Nanobody mutants against the antitoxin HigA

The target is a bacterial addiction module antidote protein of the HigA family.

Target sequence: MPKSAQQPPIHPGEILKEEFLVPYGLSANRLALAIGVAPNRITGIVNGMRGITGETAILLARAFRTTPEFWINLQAHYDLELARAQVTKERIEGAEALSRELSAA

Starting nanobody, numbered sequentially along the chain: QVQLVESGGGMVQPGGSLRLSCAASGFSFYYFSMSWVRRAPGKGPEWVSTIKAFDGSTSYADSVKGRFTISRDNAKNTLYLQMNSLKPEDTALYYCARSFDYLPDGPFTHWGQGTQVTVSS

Predicted complex (target, then binder):
């Protein structure tokens, strides 16, 4: 049970590192070479500096026998949770005002 | 290290019910889809059900739809399978598996020791 305020979401790169690279003894550079991408794409993902795109999701899915959706859903979850912490109540209320206007039409 | 420990199996009569549990540890449970897979005597693994990470959407093999319900408790890192209206053909060793998607024959990188379910008179 969490005892403190909300924690930041886990970046997909941490899942890639801790659940795939580390258990297989596979470096980011070795993975990049194997799937034909620049090494800084994989190291950027692992370090939390770069997101997983559709192209990368397809390649990771083939390499690790996942689906591309596994990787895309990790990224989407991260993006949404980060945004929930950043979008202000005022901006949400503004968006809801439009929703009410559209419902009155 | 990834650990999955199944429990809740046993012997029941046809038409009975059982609830299986799977305690997960050693990984970020919330971030993974989870599956139940079963193996009847002399047969290969048969996918039973998957519950996805995040939105919790579920899918089932045709042979169990309407009778089995998969669920998860992310706060307790536990996966469940409620099995109702059990039939002799459900007799199998049931495994909890960490999965990456909803594919019935998808890769299962880790599964537990299994819990035996036996349905007979």

All structures and binding changes here come from a model's prediction of the interface, not from measurement.

What happens when the nanobody takes R98->K/Y102->F, both in CDR3?

Prediction: Binding is expected to stay about the same, and the starting design is kept. Lysine preserves the positive charge and the salt bridge that R98 makes with target E19. Position 102 has no steady contact with the target as either tyrosine or phenylalanine.

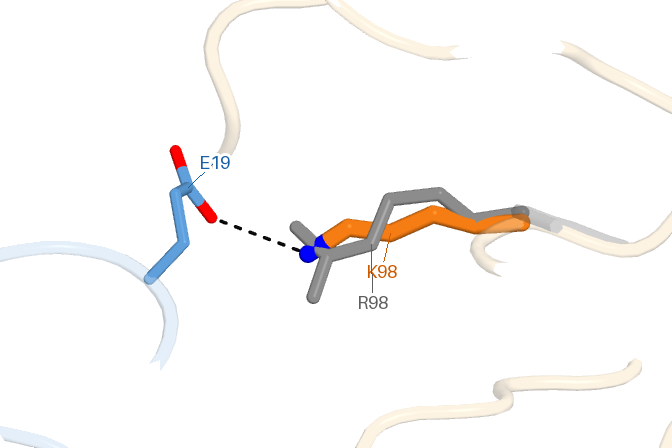
R98->K beside target E19, with the old side chain in gray, the new one in orange and target residues in blue. The close-ups each come from a single predicted structure, whose polar contacts are dashed; the text goes by what most predictions agree on, which may be fewer bonds.

How does Y31->V/F54->T, spanning CDR1 and CDR2, fare?

Prediction: It is expected to be a far weaker binder than the start. Y31 hydrogen-bonds to the backbone of target I10 and lies against I10, I15, L74 and H77, while binder F54 covers target N73, L74 and H77. With both rings replaced by short, branched side chains, the nanobody cannot be placed with confidence. Lost nonpolar surface is a likely cause, though neither mutation can be singled out.

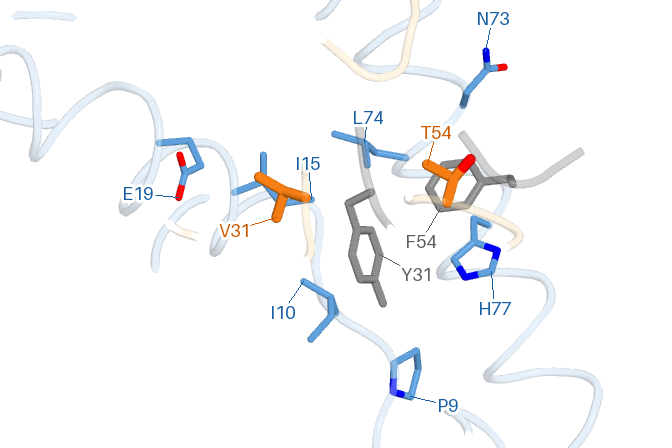
Y31->V/F54->T with target P9, I10, I15, E19, N73, L74 and H77.

What does removing a CDR3 side chain with Y102->G do?

Prediction: It is predicted to improve binding, and this mutant becomes the best design so far. Neither residue holds a steady contact, but the rest of the loop engages differently. Binder F100 gains a backbone-to-backbone hydrogen bond with target T67, while binder L103 loses its contact there. Target Y24 now hydrogen-bonds to the backbone of binder P107 and meets binder F108. Glycine may let CDR3 adopt a shape that fits the target better.

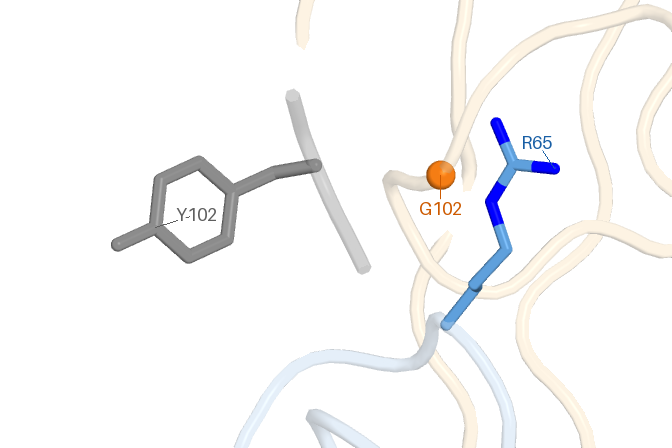
Y102->G near target R65, with the earlier binder overlaid on the mutant's pose.

What if one hydroxyl is removed and another added, in Y31->F/F108->Y?

Prediction: The mutant underperforms the best design so far in silico. F31 still lies against target I10 and L74 but cannot hydrogen-bond to the I10 backbone. Binder F108 rests on target F20, Y24 and F64, whereas Y108 finds no lasting partner. The pose shifts, and new hydrogen bonds to target E19, H77 and T67 apparently do not offset the losses, which include the CDR3 backbone bonds. Either mutation could be responsible.

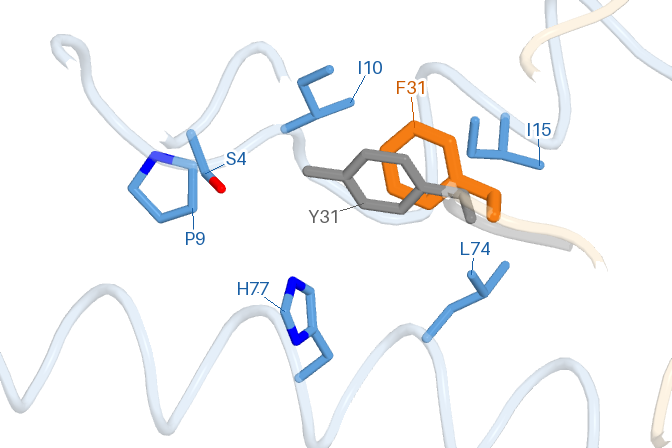
Y31->F with target S4, P9, I10, I15, L74 and H77.

How does the nanobody respond to Y30->W/F100->Q, in CDR1 and CDR3?

Prediction: The pair is predicted to impair binding severely. Y30 touches target K3 and H77, while W30 meets P2 instead. Binder Q100 stays against target F20, T66 and F70, but its backbone bond to T67 is gone, as is the hold of CDR3 on target Y24. A flexible, polar amide may suit this aromatic patch poorly, although its effect cannot be separated from the tryptophan's.

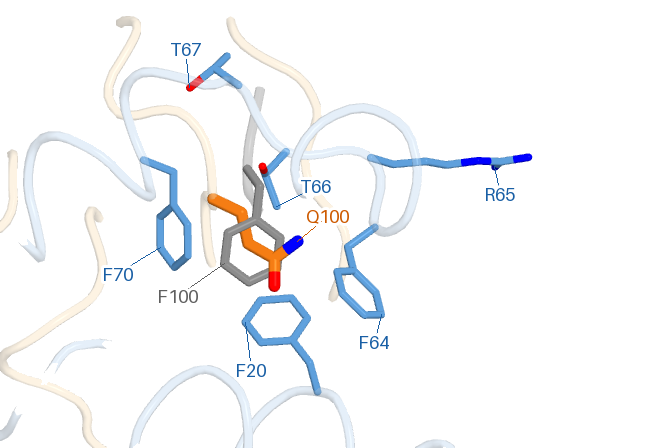
F100->Q with target F20, F64, R65, T66, T67 and F70.

What is the effect of F32->T in CDR1?

Prediction: A much weaker binder is expected. F32 sits against target I15, E19 and F70, and with threonine no reliable pose emerges. The small, polar side chain probably cannot fill this largely hydrophobic site.

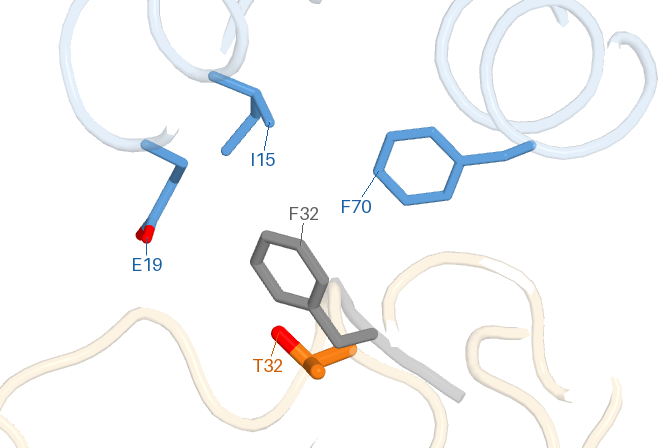
F32->T with target I15, E19 and F70.

What comes of S28->P/F108->L, in CDR1 and CDR3?

Prediction: The mutant outperforms the best design so far in silico and takes its place, retaining G102. Where S28 only grazes target I10 and E19, proline settles against I10 and may also stiffen CDR1. Binder L108 keeps the contacts with target F20 and Y24 but not F64. The gain comes despite the loss of the backbone bonds to target T67 and Y24, so these seem dispensable. Neither mutation can be credited alone.

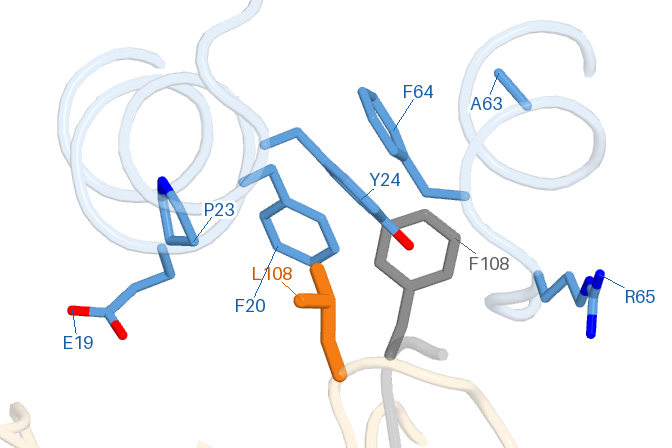
F108->L with target residues including F20, P23, Y24 and F64.

What about L108->H in CDR3?

Prediction: Computed binding is essentially unchanged, so leucine stays. Histidine gives up leucine's packing against target F20 and Y24, but hydrogen-bonds to Y24 and the backbone of F64, and rests against F64. Polar contacts appear able to stand in for nonpolar ones here.

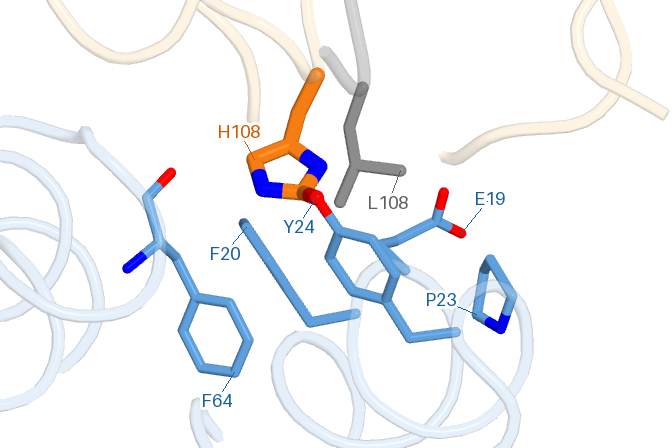
L108->H with target E19, F20, P23, Y24 and F64.

How does Y31->V behave by itself?

Prediction: It is predicted to impair binding. Tyrosine reaches target I10, L74 and H77 and bonds to the I10 backbone, whereas valine touches only L74. Binder Y30 picks up a contact with target I10, but this seems a poor substitute for the long ring and its hydroxyl.

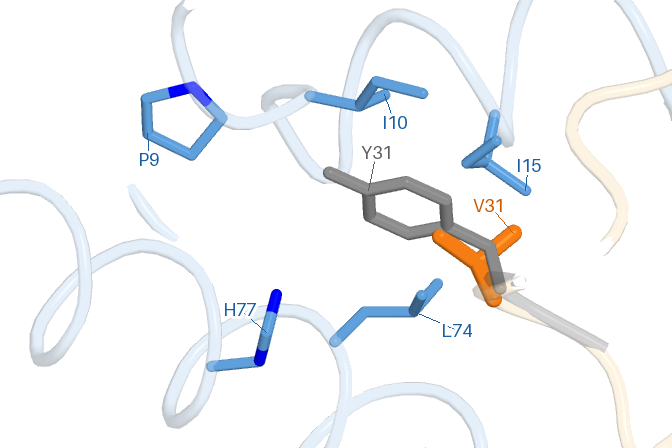
Y31->V with target P9, I10, I15, L74 and H77.

What follows from Y30->R/R98->K?

Prediction: This is expected to be a weaker binder than the best design so far. In that design Y30 both hydrogen-bonds to and leans on target H77, which arginine merely brushes. Binder K98 keeps the salt bridge to target E19. Since lysine was tolerated in an earlier pair, position 30 is the likelier source of the loss.

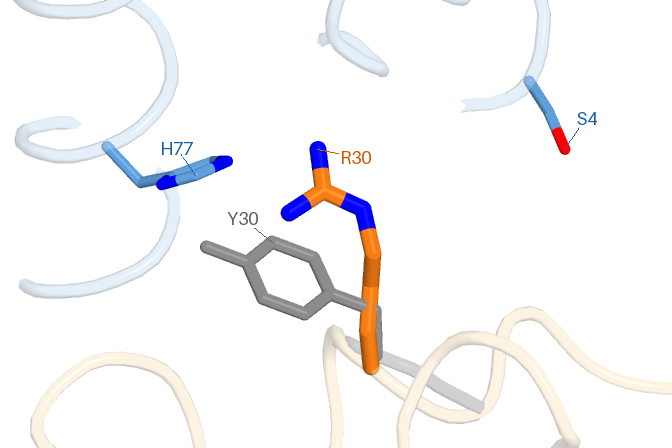
Y30->R with target S4 and H77.

How does the CDR3 pair D101->N/L108->I compare?

Prediction: In silico, it underperforms. N101 keeps aspartate's contact with target F70, adds E69 and hydrogen-bonds to T67. Binder I108, however, loses leucine's hold on target F20 and Y24. Branching closer to the backbone may keep isoleucine from that surface, but the loss of charge at 101 could also matter.

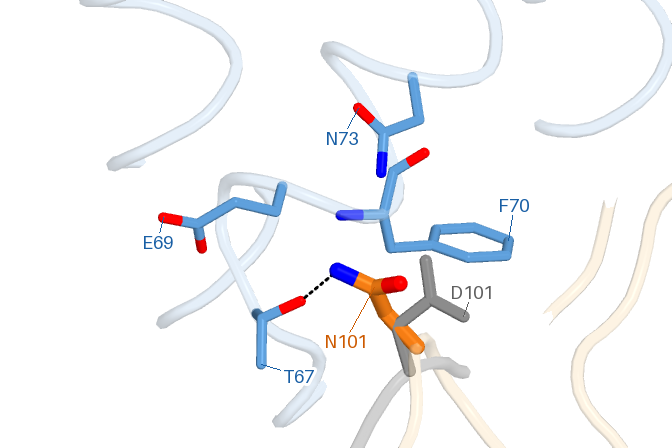
D101->N with target T67, E69, F70 and N73.

What does F54->L do in CDR2?

Prediction: Weaker binding is expected. Leucine meets the same target residues as phenylalanine, N73, L74 and H77, and binder Y31 even gains a contact with target I15, so the contacts do not explain the result. A broad, flat ring may simply cover this stretch of helix better.

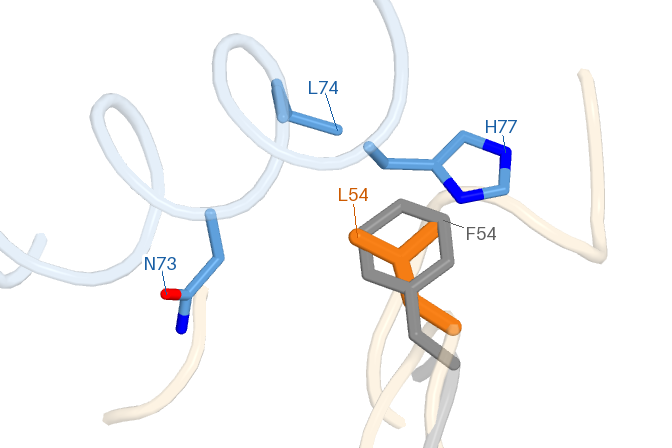
F54->L with target N73, L74 and H77.

And F100->H in CDR3?

Prediction: It performs on a par with the best design so far in silico and is not carried forward. Histidine lies against target F20, T66 and F70, just as phenylalanine does. A flat ring, even a polar one, seems sufficient here.

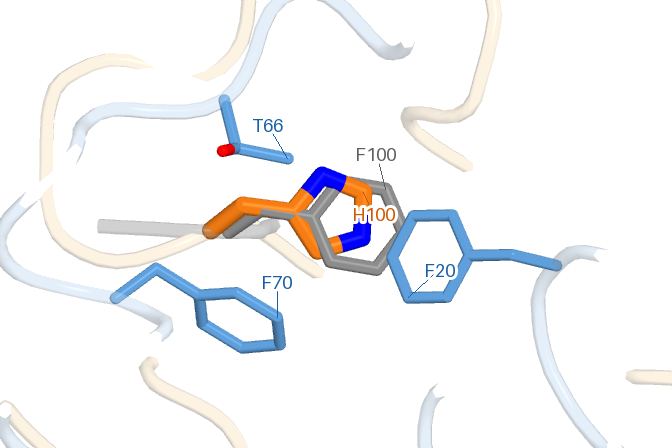
F100->H with target F20, T66 and F70.

What happens with F32->L in CDR1?

Prediction: The mutation is predicted to impair binding. Leucine retains the contact with target F70 but loses I15 and E19. It is hydrophobic too, so the site probably calls for the size and shape of the ring as well.

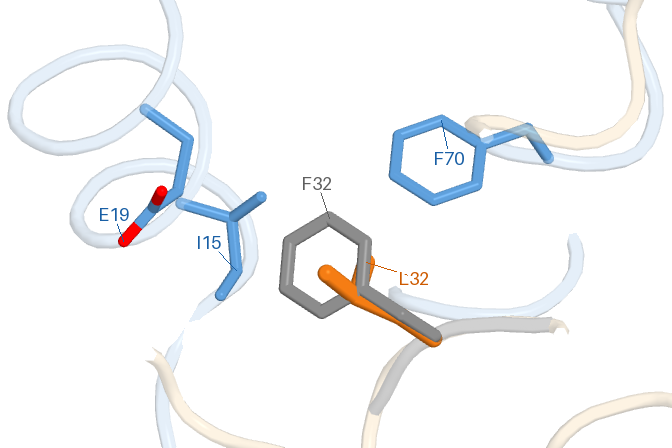
F32->L with target I15, E19 and F70.

How about F32->V at the same position?

Prediction: This mutant underperforms by a wide margin in silico. Valine hardly reaches target F70 and misses I15 and E19, and binder D101 also loses touch with target F70. A larger penalty than leucine's fits a shorter side chain leaving more of the site empty.

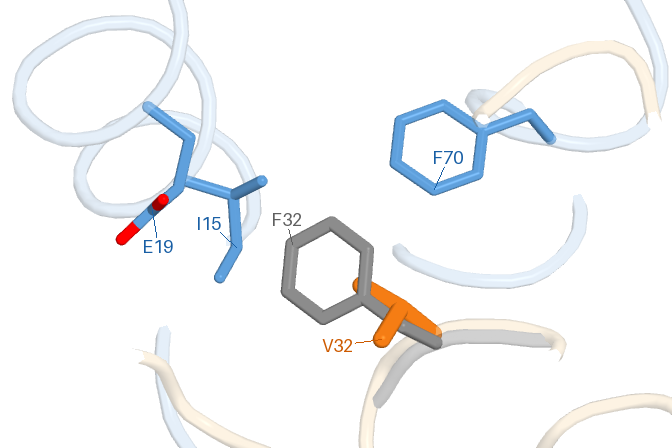
F32->V with target I15, E19 and F70.

What results from two threonines, F32->T/F100->T?

Prediction: A far weaker binder is expected. The original rings together cover target I15, E19, F20, T66 and F70, and without them the nanobody has no dependable placement. F32->T alone did similar harm in an earlier design, so this says little about threonine at 100.

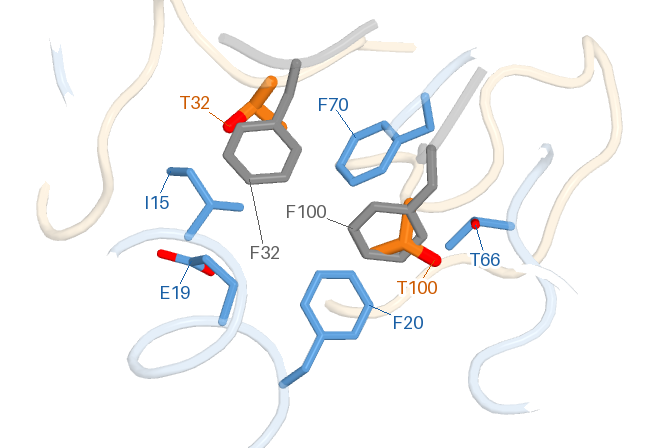
F32->T/F100->T with target I15, E19, F20, T66 and F70.

What do the neighboring CDR1 mutations Y31->F/F32->I do?

Prediction: They are predicted to impair binding greatly. F31 lacks the hydrogen bond to the backbone of target I10 and trades H77 for I15, while binder I32 keeps only target F70. Binder P28 moves from target I10 to E19, and binder D101 leaves target F70. A new salt bridge from binder D105 to target R65 does not rescue the mutant. Both mutations plausibly contribute, in unknown shares.

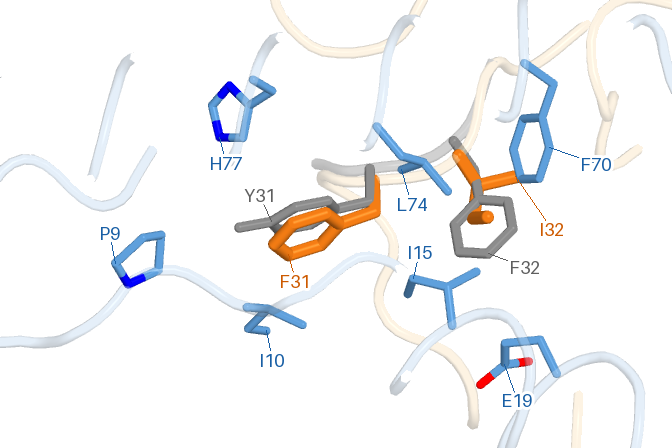
Y31->F/F32->I with target P9, I10, I15, E19, F70, L74 and H77.

The best design overall carries S28->P/Y102->G/F108->L. It is expected to be a far stronger binder than the start, and its interface is modelled with moderate confidence.

Final sequence: QVQLVESGGGMVQPGGSLRLSCAASGFPFYYFSMSWVRRAPGKGPEWVSTIKAFDGSTSYADSVKGRFTISRDNAKNTLYLQMNSLKPEDTALYYCARSFDGLPDGPLTHWGQGTQVTVSS

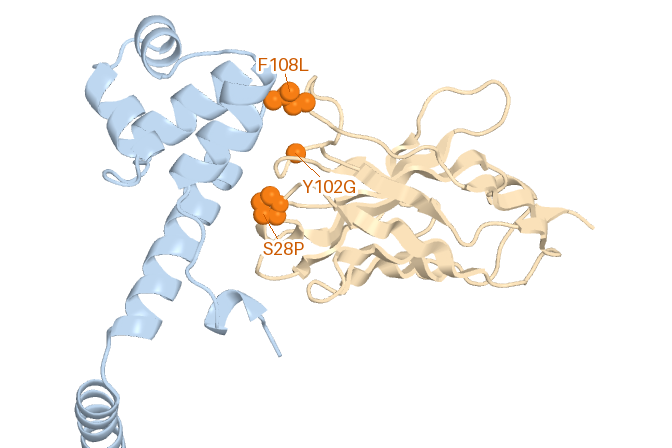
The final complex, with the target in pale blue, the binder in pale orange and side chains that differ from the start as orange spheres.

Against this target, the predictions favor an interface built on aromatic side chains. The clearest preference is for phenylalanine at binder position 32, against target I15, E19 and F70. They also favor tyrosine at 31, whose hydroxyl can reach the backbone of target I10, phenylalanine at 54 over target N73, L74 and H77, and probably tyrosine at 30 beside target H77.

CDR3 allows more choice: arginine or lysine at 98 to pair with target E19, phenylalanine or histidine at 100 against target F20, T66 and F70, and leucine or histidine at 108 beside target Y24. Glycine is favored at 102, probably for loop shape, and proline at 28 in CDR1 is favored together with leucine at 108. The predictions argue against shrinking the rings at 31, 32 and 54, especially to a short, branched residue at 32, and against counting on new polar contacts elsewhere to make up for their loss.